# Designing a nanobody against a YolD-like protein

The target is a YolD-like family protein from Priestia, or possibly one domain of it.

Target sequence: MEQINFTFIKALHTNKQIYLTYYKNGQRITQTGFLQFVDSLGNLFVFIDKVFELKNKMKLSELIDVRFV

Starting nanobody, numbered sequentially along the chain: QVQLQESGGGLVQPGGSLRLSCAASGTGSNVDSMGWYRQAPGKERELVASIYRGFPAYYAESVEGRFTISRDNVKNTLYLQMNSLKPEDTAMYYCRDRFSGSWGQGTQVTVSS

In silico complex, binder last:
């Protein structure tokens, strides 16, 4: 709920590069890249990592923070 | 292949209004995630307004409260209602389909007394 805030919405619409922080196996991980797709009802988003350019499907419930680069 | 055609631009006095249209066609076209951009002479192309299904519409700060983005899924057309136009709104306006990355050829808006 917290993670779908103004910063997230702006990042989605502008498609600008972000730092994404999320939980994975109890650890906080930060990556840079772009939001490609979001389905809030399905608890899903797709993030394209800057380094590998691979699509990463993630749960919105695992998202901690979004900041612009 | 998505094809986009803008229309509705023109010359208008400050304080006036225009409604831009962007007709989308081609395989996989829809108006669920599209935006309007503009480019004034000597400036970079900037996002003005956009729609993403399931989320509030986004507006650049410079146009908030004056411009309204909308869509017609039957006509497969995106609209930009532009009210209270200012000389600073003078630019070539483009629509863009986010998922295909396609752009229209643009429609000129000129706001001058």
């Amino acid at each position: 709920m917290e993670q779908i805030n103004f910063t997230f919405i702006k990042a989605l619409h502008t498609n600008k590069q972000i730092y994404l922080t999320y939980y994975k196996n109890g650890q906080r991980i930060t990556q840079t890249g772009f939001l490609q797709f979001v389905d809030s009802l399905g608890n899903l988003f797709v993030f394209i990592d800057k380094v590998f350019e691979l699509k990463n499907k993630m749960k919105l419930s695992e998202l901690i923070d979004v900041r612009f680069v | 292949q998505v094809q986009l055609q803008e229309s509705g631009g023109g010359l208008v006095q400050p304080g006036g209004s225009l409604r831009l249209s962007c007709a989308a066609s081609g395989t996989g076209s829809n108006v669920d995630s599209m935006g309007w951009y503009r480019q004034a002479p000597g400036k970079e192309r900037e996002l003005v307004a956009s729609i993403y299904r399931g989320f509030p519409a986004y507006y650049a700060e410079s146009v908030e409260g004056r411009f309204t983005i909308s869509r017609d899924n039957v006509k497969n057309t995106l609209y930009l209602q532009m009210n209270s136009l200012k000389p600073e709104d003078t630019a070539m306006y483009y629509c863009r389909d986010r998922f295909s990355g396609s752009w229209g050829q643009g429609t000129q808006v000129t706001v001058s007394s």

All structures and binding effects described here are computational predictions, not experimental measurements.

## Step 1: p.Tyr58Thr

Tyr58, in the nanobody's CDR2, lies against Lys10, His13 and Thr14 on a target helix. With threonine there, the design is predicted to bind worse, and the starting sequence remains the parent. The variant has no reliable docked position, perhaps because a short, branched side chain cannot cover the helix as the ring does.

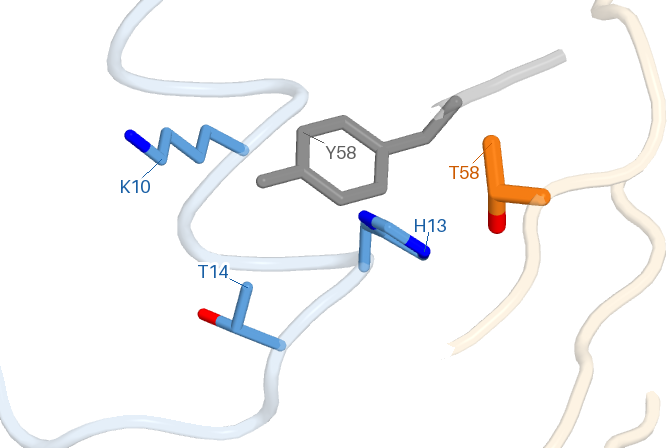
The p.Tyr58Thr change beside target Lys10, His13 and Thr14, with the old side chain gray, the new one orange and target residues blue. Throughout, dashed lines are the polar contacts of just the one model drawn; a bond that most other predictions lack is treated as absent in the text.

## Step 2: p.Tyr52Phe/p.Phe55Leu/p.Gly101Met

In CDR2, Tyr52 contacts target Leu12 and Phe37 and hydrogen-bonds to the Val38 backbone, while Phe55 touches target Ile4, Phe8, Leu12 and Val38. Gly101 in CDR3 has no steady partner. The modelled interaction gets stronger, and this design becomes the parent.

Phe52 gives up the hydrogen bond but packs against target Leu12, His13, Phe37 and Val38. Leu55 keeps only Val38, and Met101 reaches target Gln36, Ile48 and Lys55. Nearby, binder Arg53 gains a salt bridge to target Asp39 and Ser33 meets target Phe37, while Pro56 loses its hold on the helix. Added nonpolar packing may explain the gain, but no single change can take the credit.

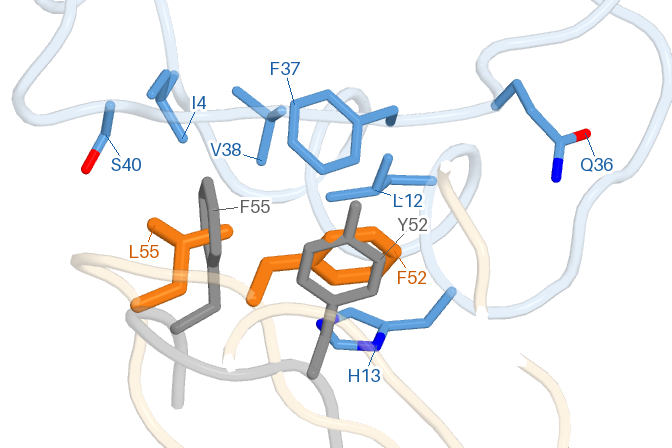
The p.Tyr52Phe and p.Phe55Leu changes among target Ile4, Leu12, His13, Phe37 and Val38.

## Step 3: p.Tyr58Gln

The binder's Tyr58 now rests on target Ile9 and His13. Predicted affinity is much lower with glutamine, and the parent stays. No dependable complex emerges. Glutamine is longer than threonine but also lacks a flat ring, which suggests that reach and polarity are not enough here.

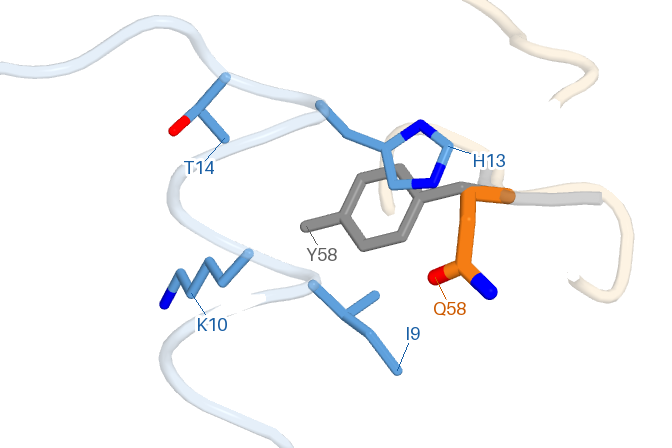
The p.Tyr58Gln variant laid onto the parent's pose, near target Ile9, Lys10, His13 and Thr14.

## Step 4: p.Phe52Tyr/p.Gly54Tyr/p.Arg98Leu

Phe52 sits between the target's helix and strand, and the backbone of Gly54 hydrogen-bonds to target Ser40. Arg98 in CDR3 bonds to the backbone of target Leu12, Leu35 and Gln36. The combination is computed to be strongly unfavorable and is dropped. Its binding mode is uncertain. Leucine cannot supply arginine's side-chain hydrogen bonds, though either new tyrosine could also be responsible.

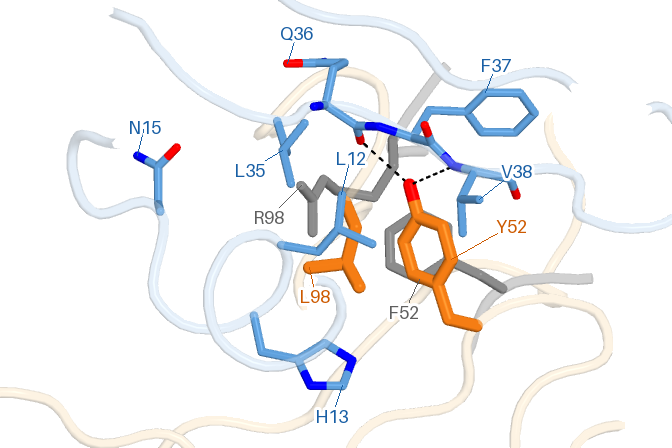
The p.Phe52Tyr and p.Arg98Leu changes near target Leu12, His13, Leu35, Gln36 and Phe37.

## Step 5: p.Ser33Gly

Ser33 in CDR1 leans on target Phe37. Without this side chain the design is predicted to bind far better, and it takes over as parent. Gly33 only grazes Phe37, but its neighbor Asp32 now packs against the ring, despite coming close to the like-charged target Asp39. Glycine probably makes room, or frees the backbone, so that the loop settles more closely on the target.

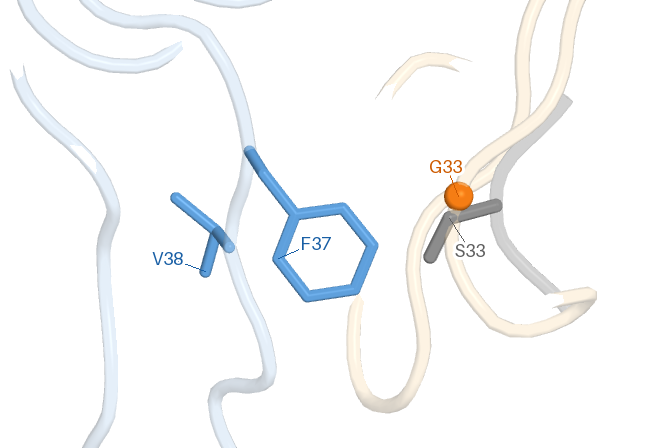
The p.Ser33Gly change beside target Phe37 and Val38.

## Step 6: p.Phe52Gly/p.Gly54Ser/p.Tyr58Ser

This step alters three CDR2 contacts: Phe52 on target Leu12, His13, Phe37 and Val38, Gly54 on target Ser40, and Tyr58 on target Ile9 and His13. The modelled interaction gets much weaker, so the parent is kept. The variant cannot be placed with confidence. Losing two aromatic rings at once is the likeliest cause, although the serine at 54 may contribute.

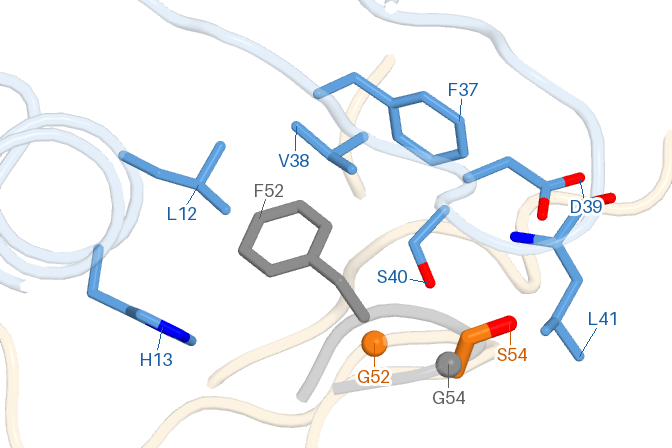
The p.Phe52Gly and p.Gly54Ser changes laid onto the parent's pose, near target Leu12, His13, Phe37, Val38 and Ser40.

## Step 7: p.Arg53Ile

Arg53 in CDR2 packs along target Asp39 and Leu41, forms a salt bridge with Asp39, and uses its backbone to bond to Ser40. Isoleucine lowers the predicted affinity and is not retained. It preserves the packing and one backbone bond to Ser40, but the salt bridge goes, as does the bond from binder Gly54. A greasy side chain seems to replace only part of what arginine offers beside this acidic residue.

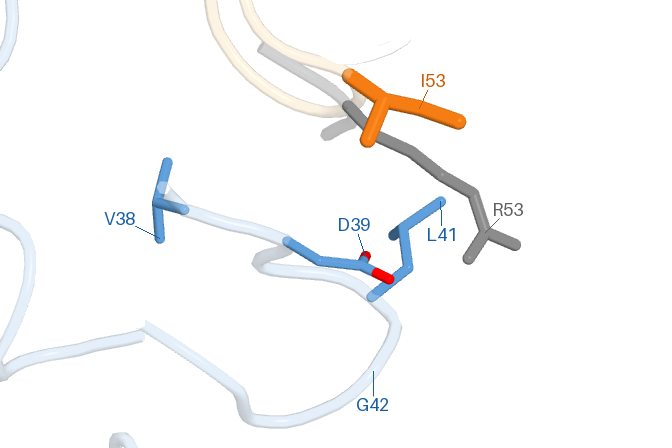
The p.Arg53Ile change beside target Val38, Asp39, Leu41 and Gly42.

## Step 8: p.Met101Tyr

Met101 in CDR3 lies across Gln36, Ile48 and Lys55 on the target's strands. The tyrosine variant is predicted to bind much worse and is set aside. Tyr101 still touches Gln36 and Ile48 but misses Lys55. A rigid ring may follow this surface less well than flexible methionine, though that modest loss of contact hardly accounts for so large an effect.

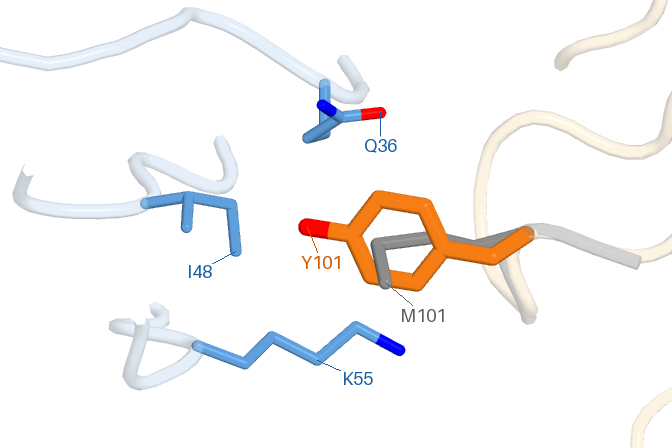
The p.Met101Tyr change against target Gln36, Ile48 and Lys55.

## Step 9: p.Gly33Lys/p.Tyr58Arg/p.Arg98Asp

In the parent, Gly33 just brushes target Phe37, Tyr58 covers target Ile9 and His13, and Arg98 bonds to the target backbone. These changes are computed to be highly unfavorable together, and none is kept. No credible docking results. Lysine may crowd Phe37, arginine may be a poor substitute for the ring, and aspartate cannot donate hydrogen bonds to backbone carbonyls; the effects cannot be separated.

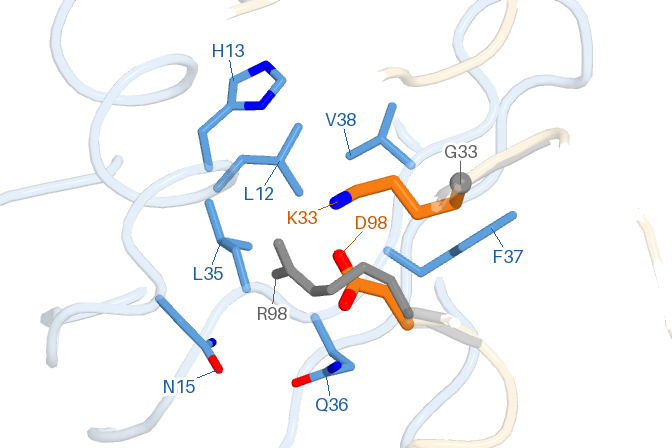
The p.Arg98Asp and p.Gly33Lys changes laid onto the parent's pose, near target Leu12, Leu35, Gln36 and Phe37.

## Step 10: p.Phe52Ser

The binder's Phe52 fills the space bounded by target Leu12, His13, Phe37 and Val38. With serine, predicted affinity falls sharply, and the parent stands. Ser52 makes only glancing contact with Leu12 and Val38. Binder Ser50 also loses its hydrogen bond to target His13, and Asp32 leaves target Phe37. A little extra packing by CDR3 does not compensate, suggesting that the ring both fills a hydrophobic site and steadies the contacts around it.

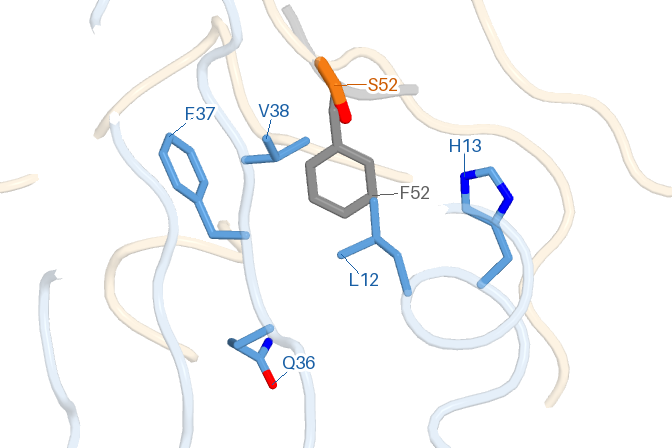
The p.Phe52Ser change among target Leu12, His13, Phe37 and Val38.

## Step 11: p.Phe52Tyr

Here the same ring, packed on target Leu12, His13, Phe37 and Val38, regains its original hydroxyl. The modelled interaction becomes far weaker, and Phe52 stays. Tyr52 loses His13 and does not recover the starting design's hydrogen bond to Val38, while binder Asp32 comes off target Phe37. The hydroxyl probably costs space and desolvation without finding a partner. This isolates a preference for phenylalanine, at least in the present parent.

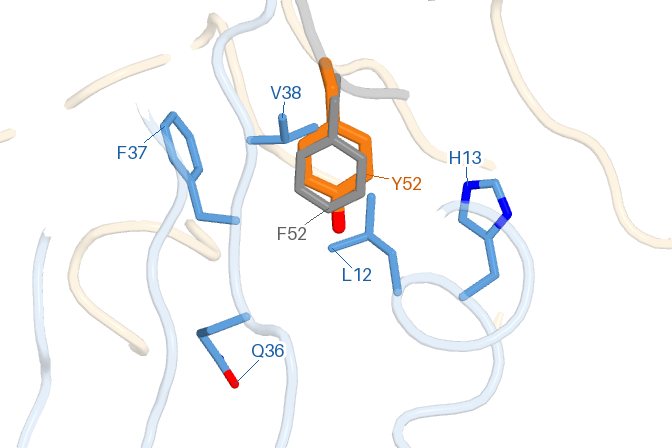
The p.Phe52Tyr change beside target Leu12, His13, Gln36, Phe37 and Val38.

## Step 12: p.Gly54Leu/p.Tyr58Val/p.Ser100Ala

Gly54 bonds to target Ser40, Tyr58 rests on target Ile9 and His13, and Ser100 in CDR3 lightly touches target Lys55. This variant is predicted to bind far worse and is discarded. Its position on the target is unresolved. Removal of the ring at 58 would fit the earlier steps, but leucine could also strain the loop at 54, and alanine's share is unknown.

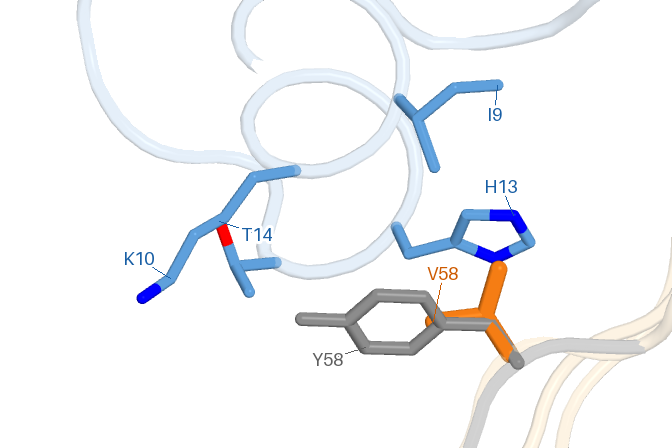
The p.Tyr58Val change laid onto the parent's pose, near target Ile9, Lys10, His13 and Thr14.

## Step 13: p.Arg98Lys

The side chain of binder Arg98 hydrogen-bonds to the backbone of target Leu12, Leu35 and Gln36, and its own backbone bonds to Gln36. Lysine is computed to be unfavorable, so arginine remains. Lys98 keeps the main-chain bond and packs on Gln36, but its side chain makes none of those hydrogen bonds. Since the charge is unchanged, what probably matters is the broad guanidinium group, whose several donors can bridge helix and strand.

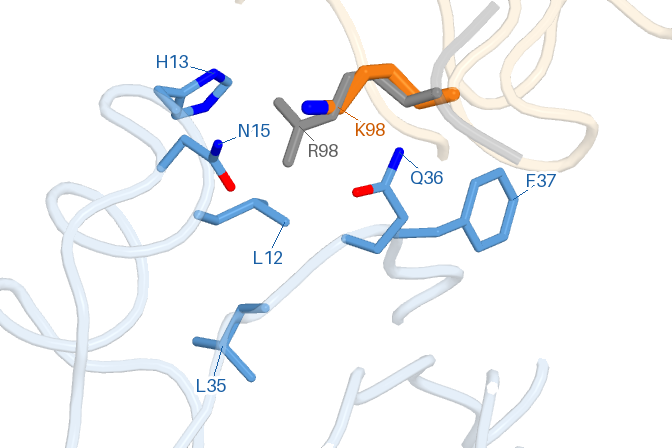
The p.Arg98Lys change near target Leu12, Leu35 and Gln36.

## Step 14: p.Tyr58Phe/p.Phe99Lys/p.Met101Gly

Tyr58 contacts target Ile9 and His13. In CDR3, Phe99 packs against target Phe37, Val46 and Lys57 and makes a backbone bond to Lys55, while Met101 covers target Gln36, Ile48 and Lys55. Predicted affinity is lower, and the parent carries on.

Phe58 holds only His13, Lys99 keeps Phe37 and the backbone bond, and Gly101 has no lasting contact. Thinner packing at all three sites is a plausible cause. Unlike the variants lacking a ring at 58, this one still has a defined binding mode.

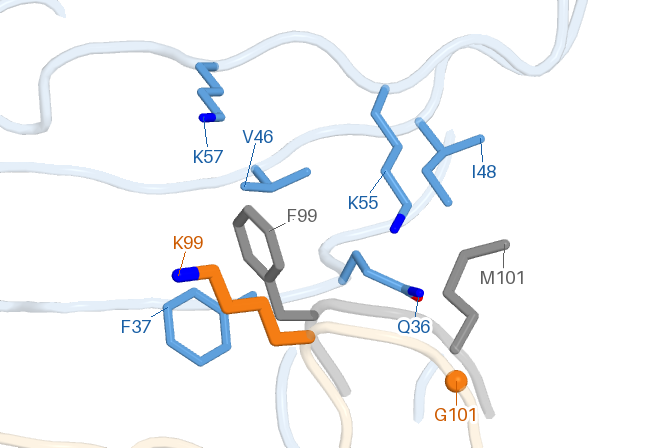
The p.Phe99Lys and p.Met101Gly changes over target Gln36, Phe37, Val46, Ile48, Lys55 and Lys57.

## Step 15: p.Gly33Asp

The binder's Gly33 sits at the edge of contact with target Phe37. Aspartate makes the modelled interaction much weaker and is rejected. The model finds no trustworthy arrangement of the two proteins. Since even serine does worse than glycine, crowding is a likely reason, perhaps compounded by a negative charge against the aromatic ring.

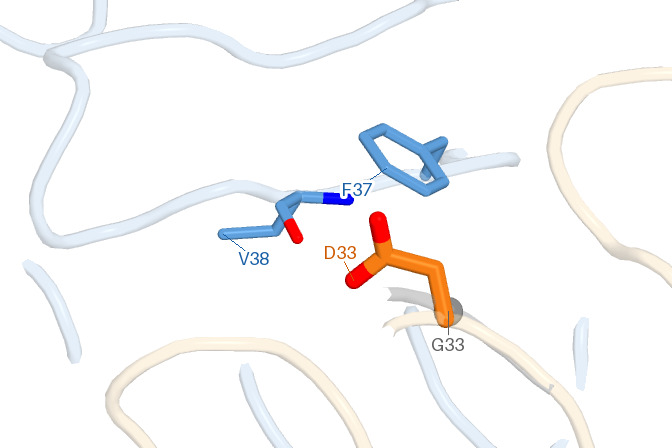
The p.Gly33Asp variant laid onto the parent's pose, beside target Phe37 and Val38.

## Step 16: p.Phe99Glu

Binder Phe99 spans target Phe37, Val46 and Lys57, with its backbone bonded to Lys55. With glutamate the nanobody is predicted to bind worse, leaving the parent in place. Glu99 keeps Phe37, but its backbone now bonds to target Gln36, and binder Met101 slips off target Ile48 and Lys55. No salt bridge forms with the nearby lysines, so this patch appears to value nonpolar coverage over complementary charge.

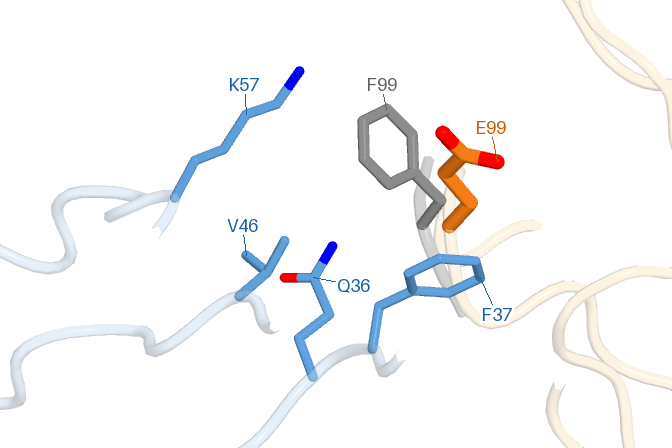
The p.Phe99Glu change near target Gln36, Phe37, Val46 and Lys57.

## Step 17: p.Arg96Lys

Arg96 in CDR3 makes only marginal contact with target Asn15 and Gln36. The swap is computed to be very unfavorable and is not carried forward. The lysine variant has no convincing bound geometry. Such sparse contacts do not explain the loss; arginine may help hold CDR3 in shape, but that is conjecture.

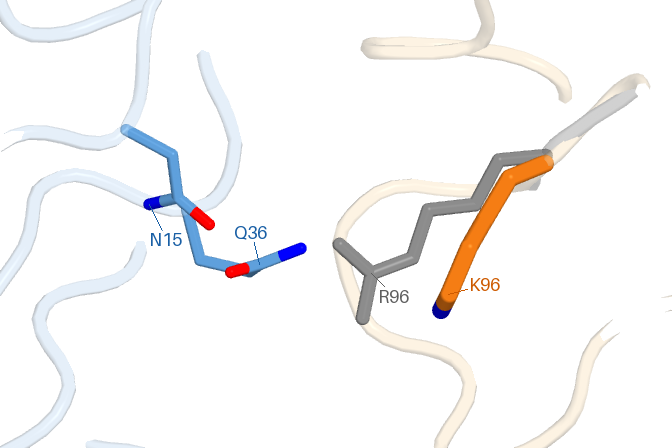
The p.Arg96Lys variant laid onto the parent's pose, near target Asn15 and Gln36.

## Step 18: p.Leu55Pro

In the current parent, Leu55 of CDR2 touches target Ile4 and Ile9. Proline gives a lower predicted affinity, so leucine is kept. Pro55 contacts Ile9 and Val38 but no longer reaches Ile4. Binder Gly54 loses its bond to target Ser40, and Asp32 its packing on target Phe37. Proline's constrained backbone may reshape the tip of the loop.

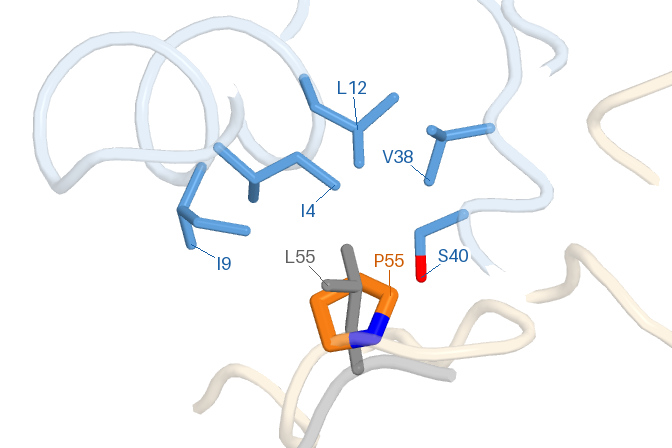
The p.Leu55Pro change among target Ile4, Ile9, Leu12, Val38 and Ser40.

## Step 19: p.Val31Thr

Val31 in CDR1 makes no consistent contact with the target. The threonine variant is predicted to bind better and becomes the parent. Thr31 has no steady partner either, so direct contacts do not explain the gain. A polar group of similar shape may simply suit this part of the loop.

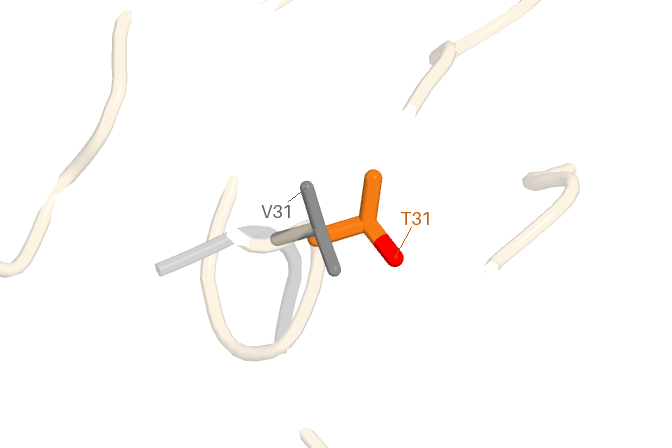
The p.Val31Thr change, with no target residue close enough to be drawn.

## The resulting design and what the target wants

The best design is the one from step 19, carrying p.Val31Thr/p.Ser33Gly/p.Tyr52Phe/p.Phe55Leu/p.Gly101Met. Its interface is modelled with confidence, and it is predicted to bind far better than the starting nanobody.

Final sequence: QVQLQESGGGLVQPGGSLRLSCAASGTGSNTDGMGWYRQAPGKERELVASIFRGLPAYYAESVEGRFTISRDNVKNTLYLQMNSLKPEDTAMYYCRDRFSMSWGQGTQVTVSS

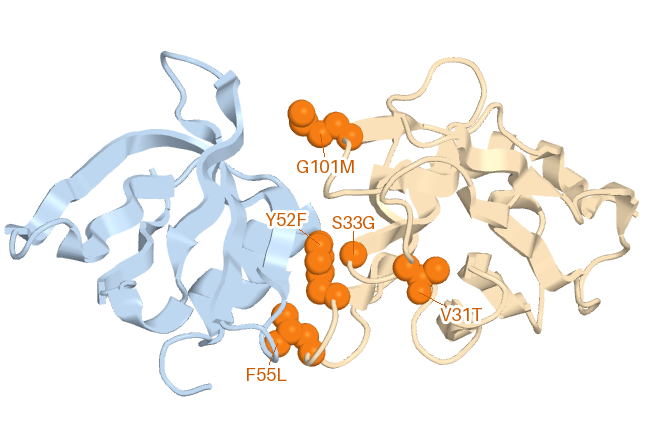
The whole final complex, with the target pale blue, the binder pale orange and side chains that differ from the start as orange spheres.

The predictions favor a hydrophobic center with well-placed hydrogen bonds around it. Binder position 52 is best served by phenylalanine, packed among target Leu12, His13, Phe37 and Val38. Tyr58 supplies a ring against the target helix, where binder Leu47 and Ser50 also engage His13, and Leu55 covers target Ile4, Ile9 and Val38. Across the target's strands, the models favor phenylalanine at 99 and flexible methionine at 101.

Arginine is favored at 98 for bonding to the target backbone, at 53 for pairing with target Asp39, and at 96 for reasons the contacts leave open. Glycine is preferred at 33, beside target Phe37, and threonine at 31, away from direct contact. Gly54 bonds to target Ser40, but it is never changed alone, so the need for glycine there is unproven.

The predictions argue against a side chain at 33, a hydroxyl or a small residue at 52, proline at 55, losing the ring at 58, a charge at 99 and tyrosine at 101. Even swaps that look conservative, such as arginine to lysine at 96 or 98, are computed to weaken binding.